Improving a three-helix minibinder against a Paenibacillus DUF2524 protein

The target is a DUF2524 family protein from Paenibacillus, and the stretch used here may be only one domain of it.

Target sequence: MKNHLQEIASELDNTANFIEAAVETLSDIEIEFGHLREGMDTAVFRGEQQFYYREHHRQVRLLSHLMRHVLDELRGSSEKASELTQTLFKTVREESEATSA

The site lies on the target's helices. One part carries Ala21, Glu24, Thr25, Asp28, Ile29 and Glu32. Another runs from Phe51 and Tyr52 through Glu55, Arg58, Gln59, Arg61, Leu62, His65, Leu66, Arg68 and His69 to Val70 and Glu73. It is a mixed surface: leucines and an isoleucine offer greasy patches, while acidic and basic side chains surround them.

The binder is a minibinder of 64 residues.

Starting sequence of the binder: EEEEEEEEALLAAILEAIERGESSRTIVKLAIEFMRFRPKRPEGSPSFDEGLDEIIDALEESRR

Predicted starting complex, target first:
């Protein structure tokens, strides 16, 4: 019983750490989108957007796919956390019933 | 040129990381580093363009 609760706690800790890392990774992508936007703003200001459109479009494609990849991982981690939470409630309920009987 | 060798090595590392299913943190950091090889002129770079397309294709394949 104690080892089962400790296992759940360890998995939740691992999941929480993974989510934190995913959020930091999304922040890195957001920073790069900021750099891209600044480059696009500069090109428009100078009337040069036609010369850089393909380059900027490829960067949008790459950053968009990177974001999707991180979001897929984050959704999976969220599902894992929900599953672990349900397991935790079940384990605690079973322990309470065992001591009552 | 040494810079071209670095670009190719980094691309290979990114594709291997995706294939092995390494964390998104690793893949994203490497991909962001790869973007520093982007061409500064409108002529572009065929090797960079091809590299980006390879990364994008690999990411799409990994979602299946």
């Amino acid at each position: 019983m104690k080892n089962h609760l400790q296992e759940i706690a360890s998995e939740l800790d691992n999941t929480a750490n993974f989510i934190e890392a995913a959020v930091e990774t999304l922040s890195d992508i957001e920073i790069e989108f900021g750099h891209l936007r600044e480059g696009m703003d500069t090109a428009v200001f100078r009337g040069e957007q036609q010369f850089y459109y393909r380059e900027h479009h490829r960067q949008v494609r790459l950053l968009s796919h990177l974001m999707r990849h991180v979001l897929d991982e984050l959704r999976g981690s969220s599902e894992k956390a929900s599953e672990l939470t349900q397991t935790l409630f079940k384990t605690v309920r079973e322990e309470s019933e065992a001591t009552s009987a | 040129e040494e810079e071209e060798e670095e670009e190719e090595a980094l691309l290979a590392a990114i594709l291997e990381a995706i294939e092995r299913g390494e964390s998104s943190r690793t893949i994203v950091k490497l991909a962001i580093e790869f973007m520093r090889f982007r061409p500064k002129r409108p002529e572009g770079s065929p090797s960079f363009d091809e590299g980006l397309d390879e990364i994008i294709d690999a990411l799409e394949e990994s979602r299946r």

Helices 2 and 3 of the binder, with the loop between them, make the interface. On helix 2, Ser24 hydrogen-bonds to target Glu73, while Val28, Ala31, Ile32 and Met35 pack along the groove. In the loop, Arg38 forms a salt bridge with target Glu55. On helix 3, Asp49 and Asp53 pair with target Arg58 and Arg61, and Ile56 and Leu59 supply greasy contact.

No laboratory measurement of affinity supports what follows; structures and outcomes alike are computed. Each step tests one or more mutations on the parent sequence, meaning the best design so far.

Is it true that Ile32→Tyr/Asp53→Glu would leave binding to the target unaffected?

No, predicted binding would drop, so the parent sequence stays as it is. In the parent, Ile32 on helix 2 packs against target Asp28 and Glu32, and Asp53 on helix 3 forms a salt bridge with target Arg61. The model does not place either new side chain dependably. Glu keeps the charge of Asp but is longer, and Tyr is much bulkier than Ile, so a poorer fit is a reasonable inference. The two mutations come together, and the blame cannot be divided.

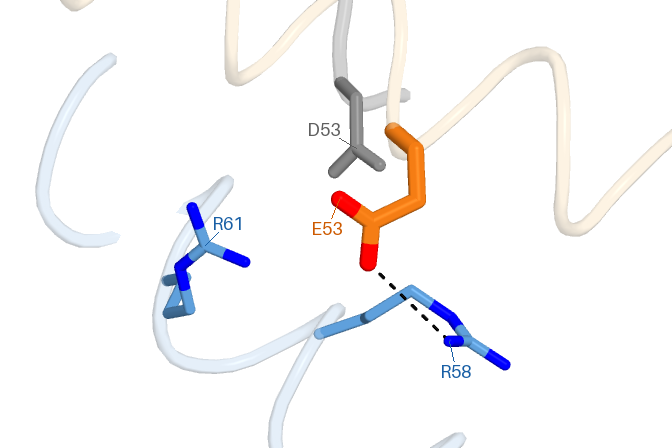
Close-up of Asp53→Glu, with the old side chain in gray, the new one in orange, and target residues Arg58 and Arg61 in blue. Each close-up shows one of several predicted models, with close polar atoms joined by dashes; only those that persist from model to model count as bonds in the text.

Is this binder improved by Ala31→Val?

It appears so: predicted binding is better, and Val31 joins the parent sequence. Position 31 sits on helix 2, where Ala packs on target Leu66. Val reaches both Leu62 and Leu66. The likely reason is size: a slightly larger greasy side chain covers more of a greasy patch. Nearby contacts also shift, with Ser24 now touching target His69 and Glu60 pairing with target Arg61, while Asp53 gives up its salt bridge with Arg61.

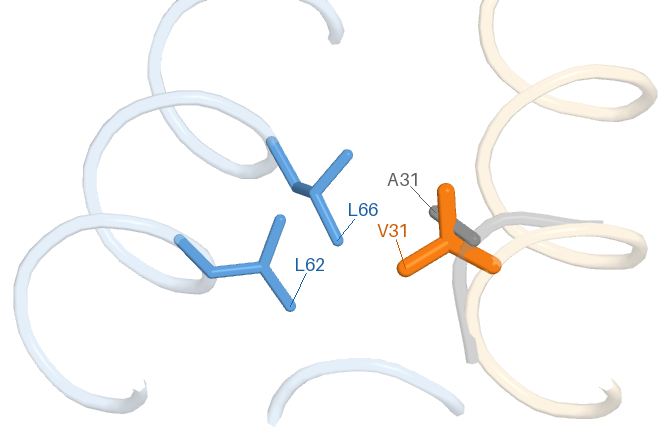
Close-up of Ala31→Val with target residues Leu62 and Leu66.

Does the Ser24→Glu variant lose affinity for the target?

Yes, much of the affinity is predicted to be lost, and Ser24 is kept. This residue is at the start of helix 2. It packs on target His69 and Val70 and hydrogen-bonds to target Glu73 through both its backbone and its side chain. The model finds no reliable position for Glu24. A plausible inference is that a longer, charged side chain does not fit where a small hydroxyl did.

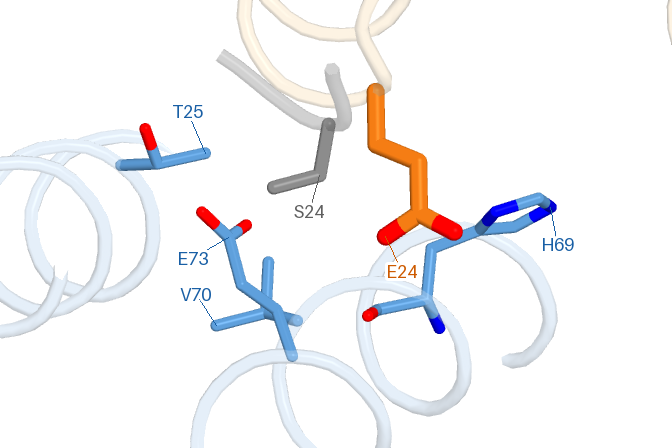
Close-up of Ser24→Glu with target residues Thr25, His69, Val70 and Glu73.

Evaluate the effect of Leu59→Lys/Ser62→Asp on the affinity of the binder for the target.

Predicted affinity decreases sharply, and neither mutation is kept. Both positions are on helix 3. In the parent, Leu59 packs on target His65 and His69, and Ser62 hydrogen-bonds to His69. The variant's own contacts cannot be read with any certainty. Swapping a greasy Leu for a charged Lys probably costs packing, but the step does not separate that from the effect of Asp62.

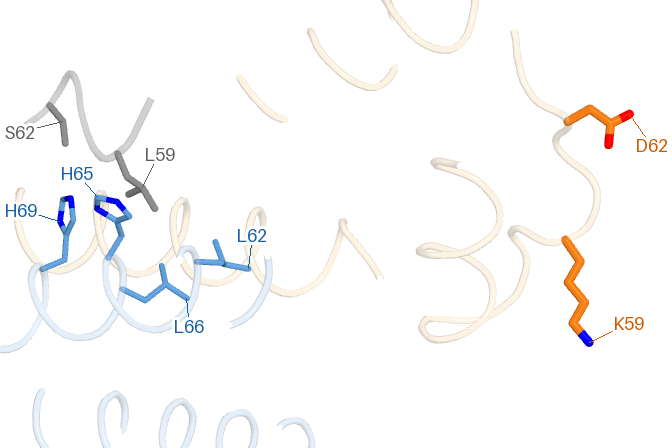
Close-up of Leu59→Lys/Ser62→Asp, the variant laid onto the earlier design's pose, with target residues Leu62, His65, Leu66 and His69.

Indicate whether Ser24→Arg raises, lowers, or preserves binding to the target.

It lowers predicted binding, again by a large margin, and Ser24 stays. The contacts at stake are the same: packing on target His69 and Val70, and the hydrogen bonds to Glu73. Arg24 has no dependable placement. Its positive charge might have been expected to suit the acidic Glu73, yet Arg fares badly, as the negative Glu did. Size therefore looks like the better explanation, since both replacements are far larger than Ser.

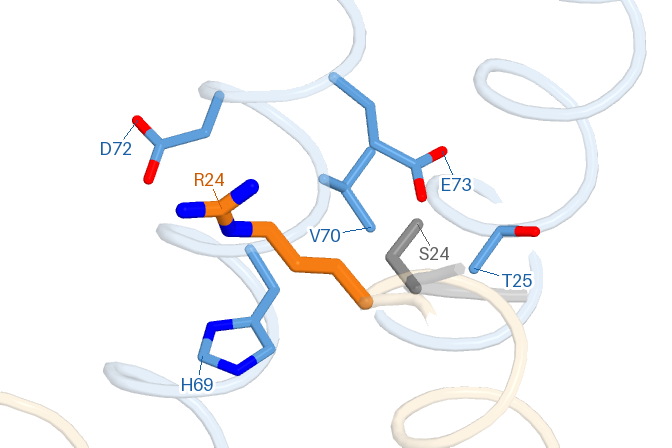
Close-up of Ser24→Arg with target residues Thr25, His69, Val70, Asp72 and Glu73.

Comment on whether Ser23→Val/Ser62→Asp favours or disfavours binding to the target.

It is predicted to disfavour binding, and the parent sequence is unchanged. Ser23 lies in the loop just before helix 2 and only grazes target Glu73; Val23 does no more. On helix 3, Ser62 hydrogen-bonds to target His69, whereas Asp62 makes only slight contact there. Arg25 gains packing on target Ala21, which evidently does not compensate. The lost hydrogen bond may contribute, but with two mutations at once this remains open.

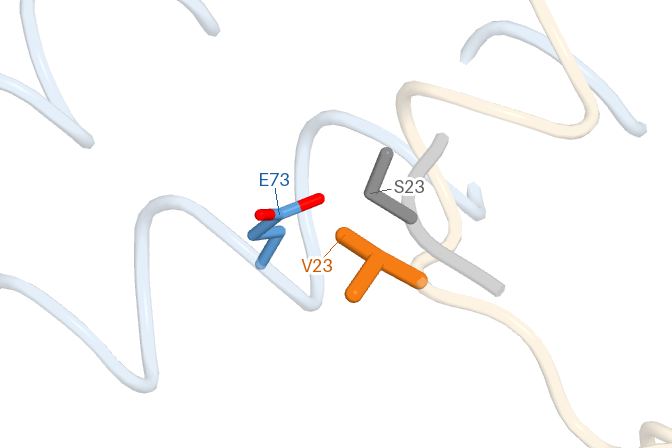
Close-up of Ser23→Val with target residue Glu73.

Is it true that Val28→Thr would leave binding to the target unaffected?

No, predicted binding would rise, and Thr28 enters the parent sequence. On helix 2, Val28 packs on target Thr25, Ile29 and Leu66. Thr28 keeps the first two and loses Leu66. Elsewhere, binder Arg38 adds packing on target Glu55, while Met35 loses contact with Leu62. This tally does not clearly account for the gain. Thr is close to Val in size but more polar, which may suit a spot bordered by both greasy and polar residues.

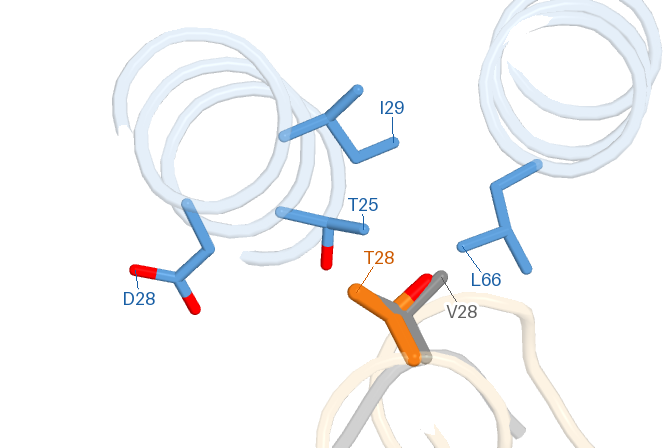
Close-up of Val28→Thr with target residues Thr25, Asp28, Ile29 and Leu66.

Is this binder improved by Ser23→Ala?

It appears not; predicted binding worsens, and Ser23 is retained. Before and after, this loop residue has only marginal contact with target His69 and Glu73. The contacts therefore do not explain the drop. Ala lacks the hydroxyl of Ser, so the loss may lie in that small polar group, but nothing in the modelled interface shows it directly.

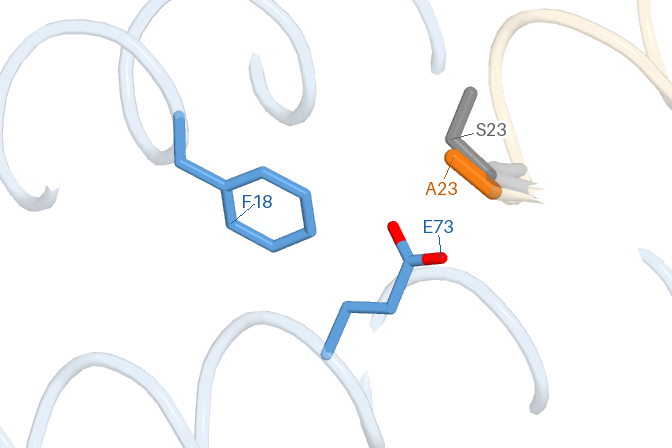
Close-up of Ser23→Ala with target residues Phe18 and Glu73.

Does the Leu59→Asn variant lose affinity for the target?

Yes, a large loss of affinity is predicted, and Leu59 remains. This helix 3 residue packs on target His65, and Asn59 still does. What changes is the character of the side chain: Asn is polar where Leu is greasy. The likely inference is that this position needs a hydrophobic group, and that touching the same histidine is not enough.

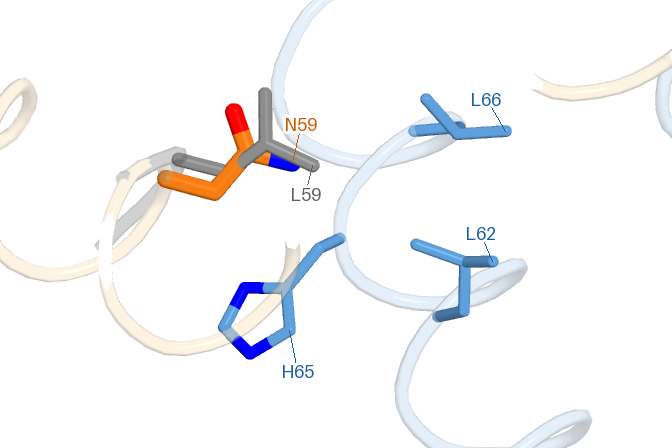
Close-up of Leu59→Asn with target residues Leu62, His65 and Leu66.

Evaluate the effect of Glu22→Tyr/Ser23→His/Thr28→Ile/Glu60→Gln on the affinity of the binder for the target.

Predicted affinity decreases greatly, and none of the four mutations is carried forward. In the parent, Glu22 and Ser23 in the loop touch the target only lightly, Thr28 on helix 2 packs on target Thr25 and Ile29, and Glu60 on helix 3 packs on target His65. None of the replacements settles into a trustworthy position. Two of them put large aromatic rings into the loop, which may crowd it, but the step cannot show which mutation does the harm.

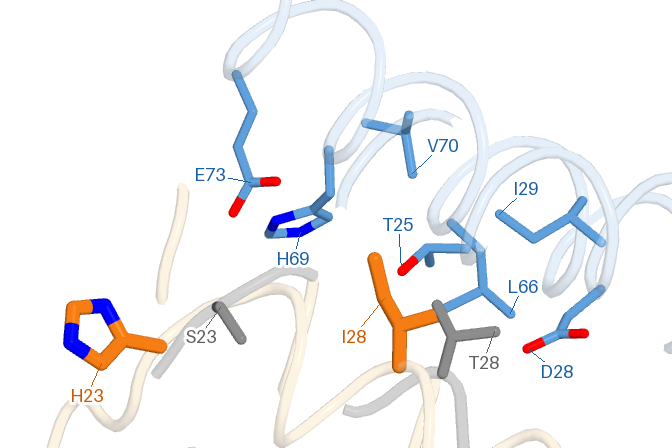
Close-up of Thr28→Ile and Ser23→His with target residues Thr25, Asp28, Ile29, Leu66, His69, Val70 and Glu73.

Indicate whether Arg25→His raises, lowers, or preserves binding to the target.

It preserves predicted binding, and the parent sequence keeps Arg25. Near the start of helix 2, Arg25 forms a salt bridge with target Glu24. His25 instead packs on Ala21 and Glu24. At the same time, binder Lys29 takes up salt bridges with target Glu24 and Asp28. That new pairing may make up for the one lost, which would fit the level outcome.

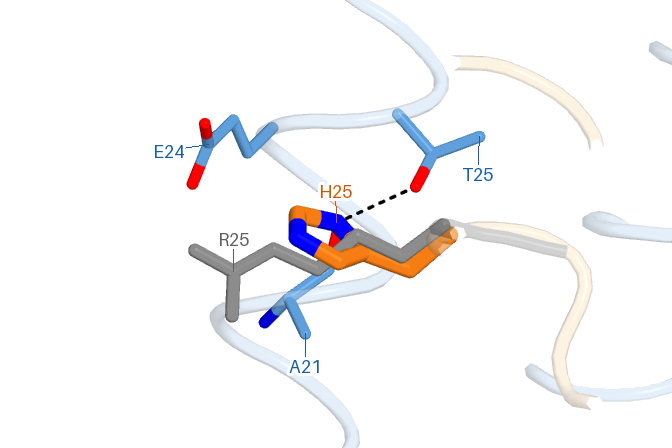
Close-up of Arg25→His with target residues Ala21, Glu24 and Thr25.

Comment on whether Met35→Asn/Leu59→Phe favours or disfavours binding to the target.

It is predicted to favour binding, and both mutations enter the parent sequence. On helix 2, Met35 packs on target Gln59, while Asn35 hydrogen-bonds to it, a sensible match of polar with polar. On helix 3, Leu59 packs on target His65, and the larger, aromatic Phe59 covers His65 and Leu66. Either change could help, but they arrive together, so the gain belongs to the pair.

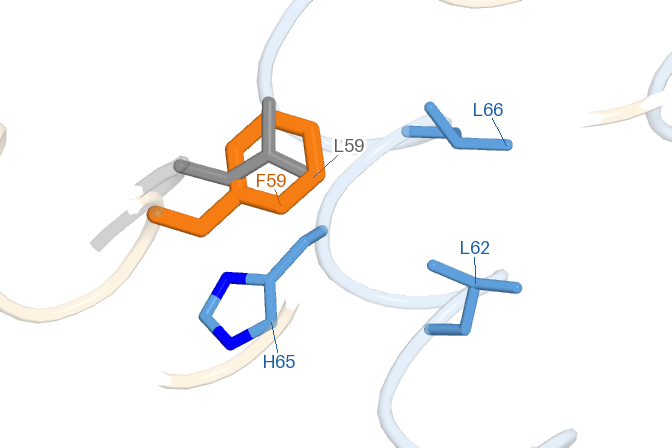
Close-up of Leu59→Phe with target residues Leu62, His65 and Leu66.

Is it true that Arg63→Asn would leave binding to the target unaffected?

Yes, it is predicted to be essentially unaffected, and Arg63 stays in the parent for now. Near the end of helix 3, Arg63 packs on target Arg68 despite the like charge. Asn63 has only light contact with His65 and Arg68. Less packing but also less repulsion could plausibly cancel out.

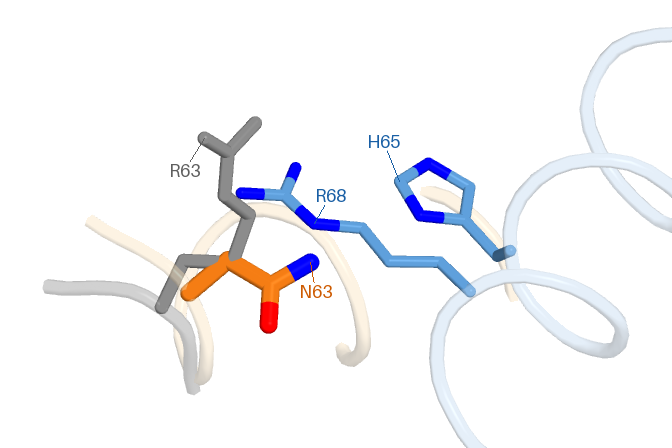
Close-up of Arg63→Asn with target residues His65 and Arg68.

Is this binder improved by Leu11→Ala/Ser47→Ala/Glu60→Ala/Arg63→Asn?

It appears not; no change in binding is predicted, and the parent sequence stands. Leu11 on helix 1 and Ser47 on helix 3 have no steady contact with the target, before or after. Glu60 gives up its salt bridge with target Arg61, and Ala60 merely brushes His65. Asn63 hydrogen-bonds to His65, and Leu52 gains packing on Leu62. These gains may offset the lost salt bridge, though the four effects are not separated.

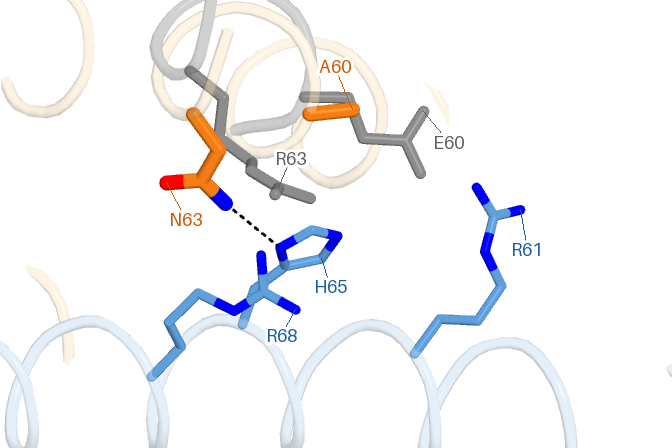
Close-up of Arg63→Asn and Glu60→Ala with target residues Arg61, His65 and Arg68.

Does the Glu22→Leu/Pro42→Trp/Ile56→Met/Glu60→Phe variant lose affinity for the target?

Yes, a large loss is predicted, and all four mutations are dropped. Glu22 loses its backbone hydrogen bond to target His69. Trp42, in the loop between helices 2 and 3, packs on Phe51 and Tyr52, where Pro42 touched only Tyr52. Ile56 packs on Arg58, Arg61 and Leu62; Met56 keeps Arg61 and adds His65. Glu60 trades its salt bridge with Arg61 for Phe packing on His65. Extra aromatic contact evidently does not rescue the design, and no single culprit can be named.

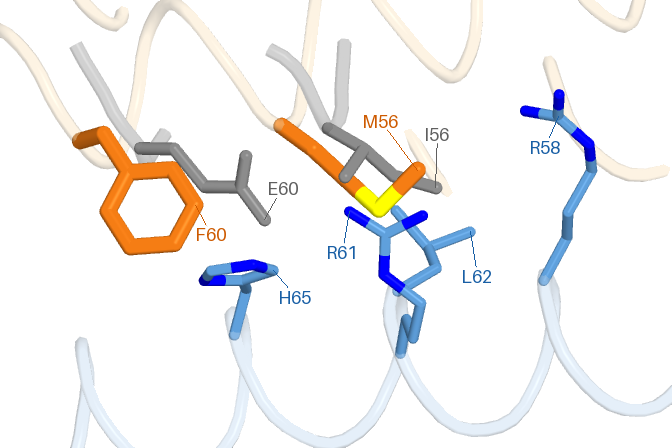
Close-up of Ile56→Met and Glu60→Phe with target residues Arg58, Arg61, Leu62 and His65.

Evaluate the effect of Ile55→Trp on the affinity of the binder for the target.

Predicted affinity decreases strongly, and Ile55 is kept. This helix 3 residue has only slight contact with target Leu62, so little direct binding is there to lose. The model cannot place Trp55 dependably. The probable reason is bulk: Trp is much larger than Ile and may not fit in the same space.

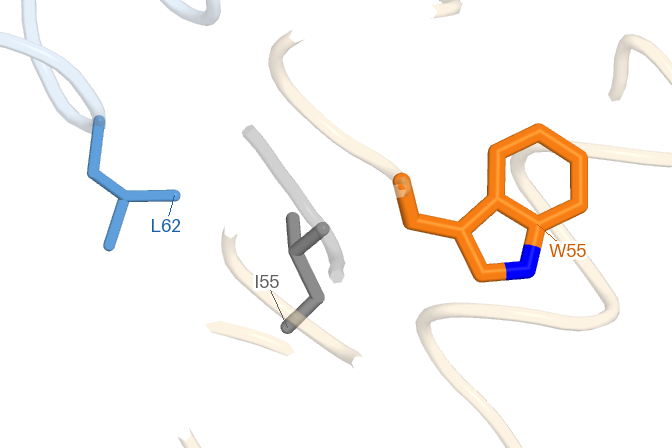
Close-up of Ile55→Trp, the variant laid onto the earlier design's pose, with target residue Leu62.

Indicate whether Thr28→Asn/Ile56→Tyr raises, lowers, or preserves binding to the target.

It lowers predicted binding by a large margin, and the parent sequence is unchanged. Thr28 on helix 2 packs on target Thr25, and Ile56 on helix 3 packs on Arg58, Arg61 and Leu62. Neither replacement has a reliable position. Tyr is bulkier and more polar than Ile, which may disturb the close contact of helix 3, but Asn28 could be equally responsible.

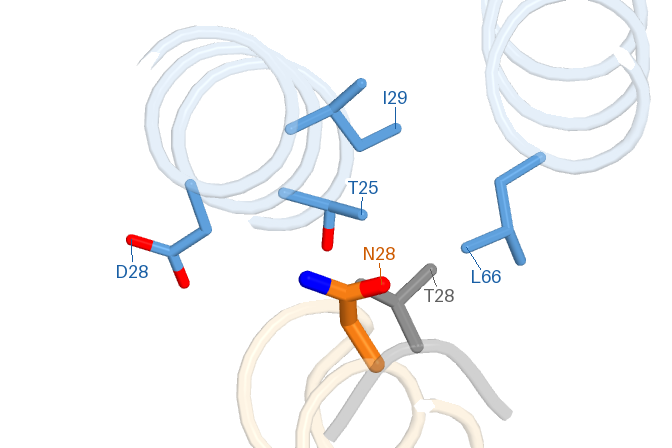
Close-up of Thr28→Asn with target residues Thr25, Asp28, Ile29 and Leu66.

Comment on whether Phe59→Leu/Glu60→Ala/Ser62→Ala/Arg63→Asn favours or disfavours binding to the target.

It is predicted to favour binding, and all four helix 3 mutations join the parent sequence. Leu59 packs on target His65 and Leu66, just as Phe59 did. Ala60 loses the salt bridge with Arg61, but binder Asp53 now forms one with that same arginine. Position 62 has no steady contact either way. Asn63 hydrogen-bonds to the backbone of His65 and packs on Arg68 and His69, without the like charge of Arg63. That polar contact may help, but the credit belongs to the set.

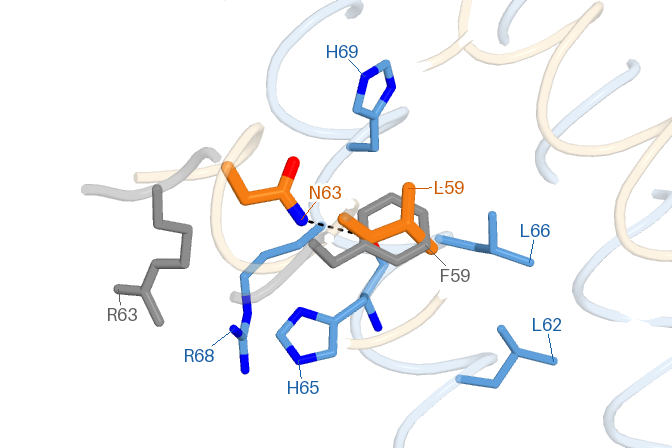
Close-up of Phe59→Leu and Arg63→Asn with target residues Leu62, His65, Leu66, Arg68 and His69.

Is it true that Asn35→Glu/Arg38→Tyr would leave binding to the target unaffected?

No, predicted binding would drop, and both parent residues stay. Glu35 on helix 2 still hydrogen-bonds to target Gln59, as Asn35 does. In the loop, Arg38 packs on target Glu55 and forms a salt bridge with it; Tyr38 packs there too but offers only a hydrogen bond. Pro42 also loses its packing on Tyr52. Losing the opposite charge facing Glu55 is a likely factor, though the pair is not separated.

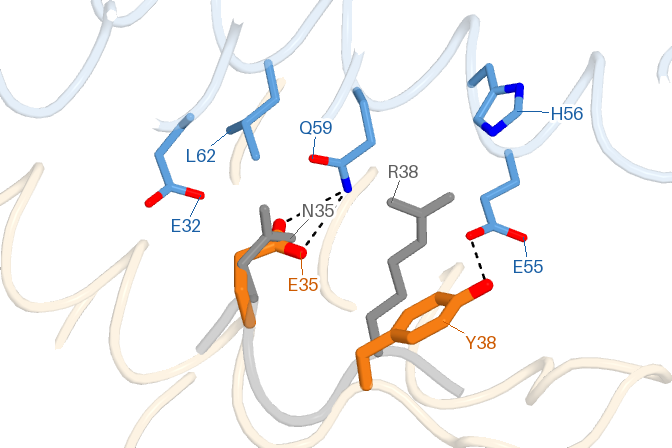
Close-up of Arg38→Tyr and Asn35→Glu with target residues Glu32, Glu55, His56, Gln59 and Leu62.

The best design overall is therefore the parent sequence that entered this last step. It carries Thr28, Val31, Asn35, Ala60, Ala62 and Asn63, with Leu59 back as it was at the start, and it is predicted to bind far better than the starting design.

Final sequence of the binder: EEEEEEEEALLAAILEAIERGESSRTITKLVIEFNRFRPKRPEGSPSFDEGLDEIIDALAEANR

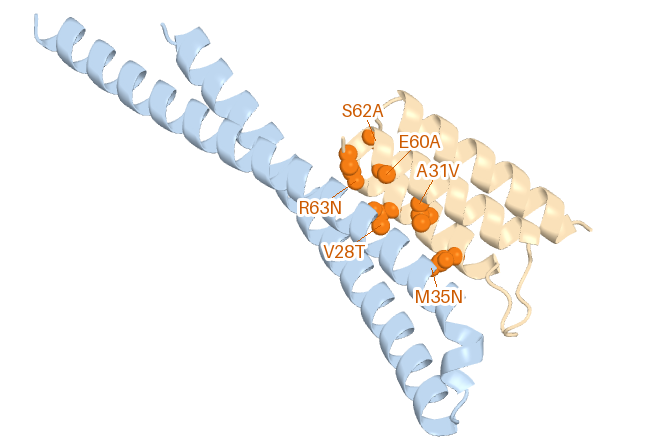
The whole final complex, with the target in pale blue, the binder in pale orange, and the side chains that differ from the start as orange spheres.

What does this target want from a binder? The predictions favor a snug, moderately sized greasy core with polar and charged partners around it. On helix 2, position 31 does better with Val than Ala, facing target Leu62 and Leu66. Position 28 does better with Thr than Val; Ile and Asn appear there only in poor combinations, so their own effects are unknown. Position 24 wants a small Ser beside Glu73, and both long charged replacements are predicted to be very costly. Asn35 suits Gln59, though its gain came alongside another mutation.

On helix 3, position 59 needs a greasy side chain against His65 and Leu66. Leu and Phe both appear in improved designs, while Asn alone is strongly disfavoured, and Lys fares badly in company. Ile55 should not become Trp. Keeping Ile56 is prudent, since Met and Tyr appear only in failing combinations. Asp49 and Asp53 answer the basic Arg58 and Arg61, and Arg38 in the loop answers the acidic Glu55. At position 63, Asn is at least as acceptable as Arg near the basic Arg68.

Contact alone is a poor guide. Ser23 hardly touches the target, yet changing it to Ala is predicted to hurt, and adding large aromatics around the edge does not make up for disturbing what already fits. The safest course the predictions suggest is to match charge with opposite charge, keep the greasy centre greasy, and avoid bulk where a small side chain already sits well.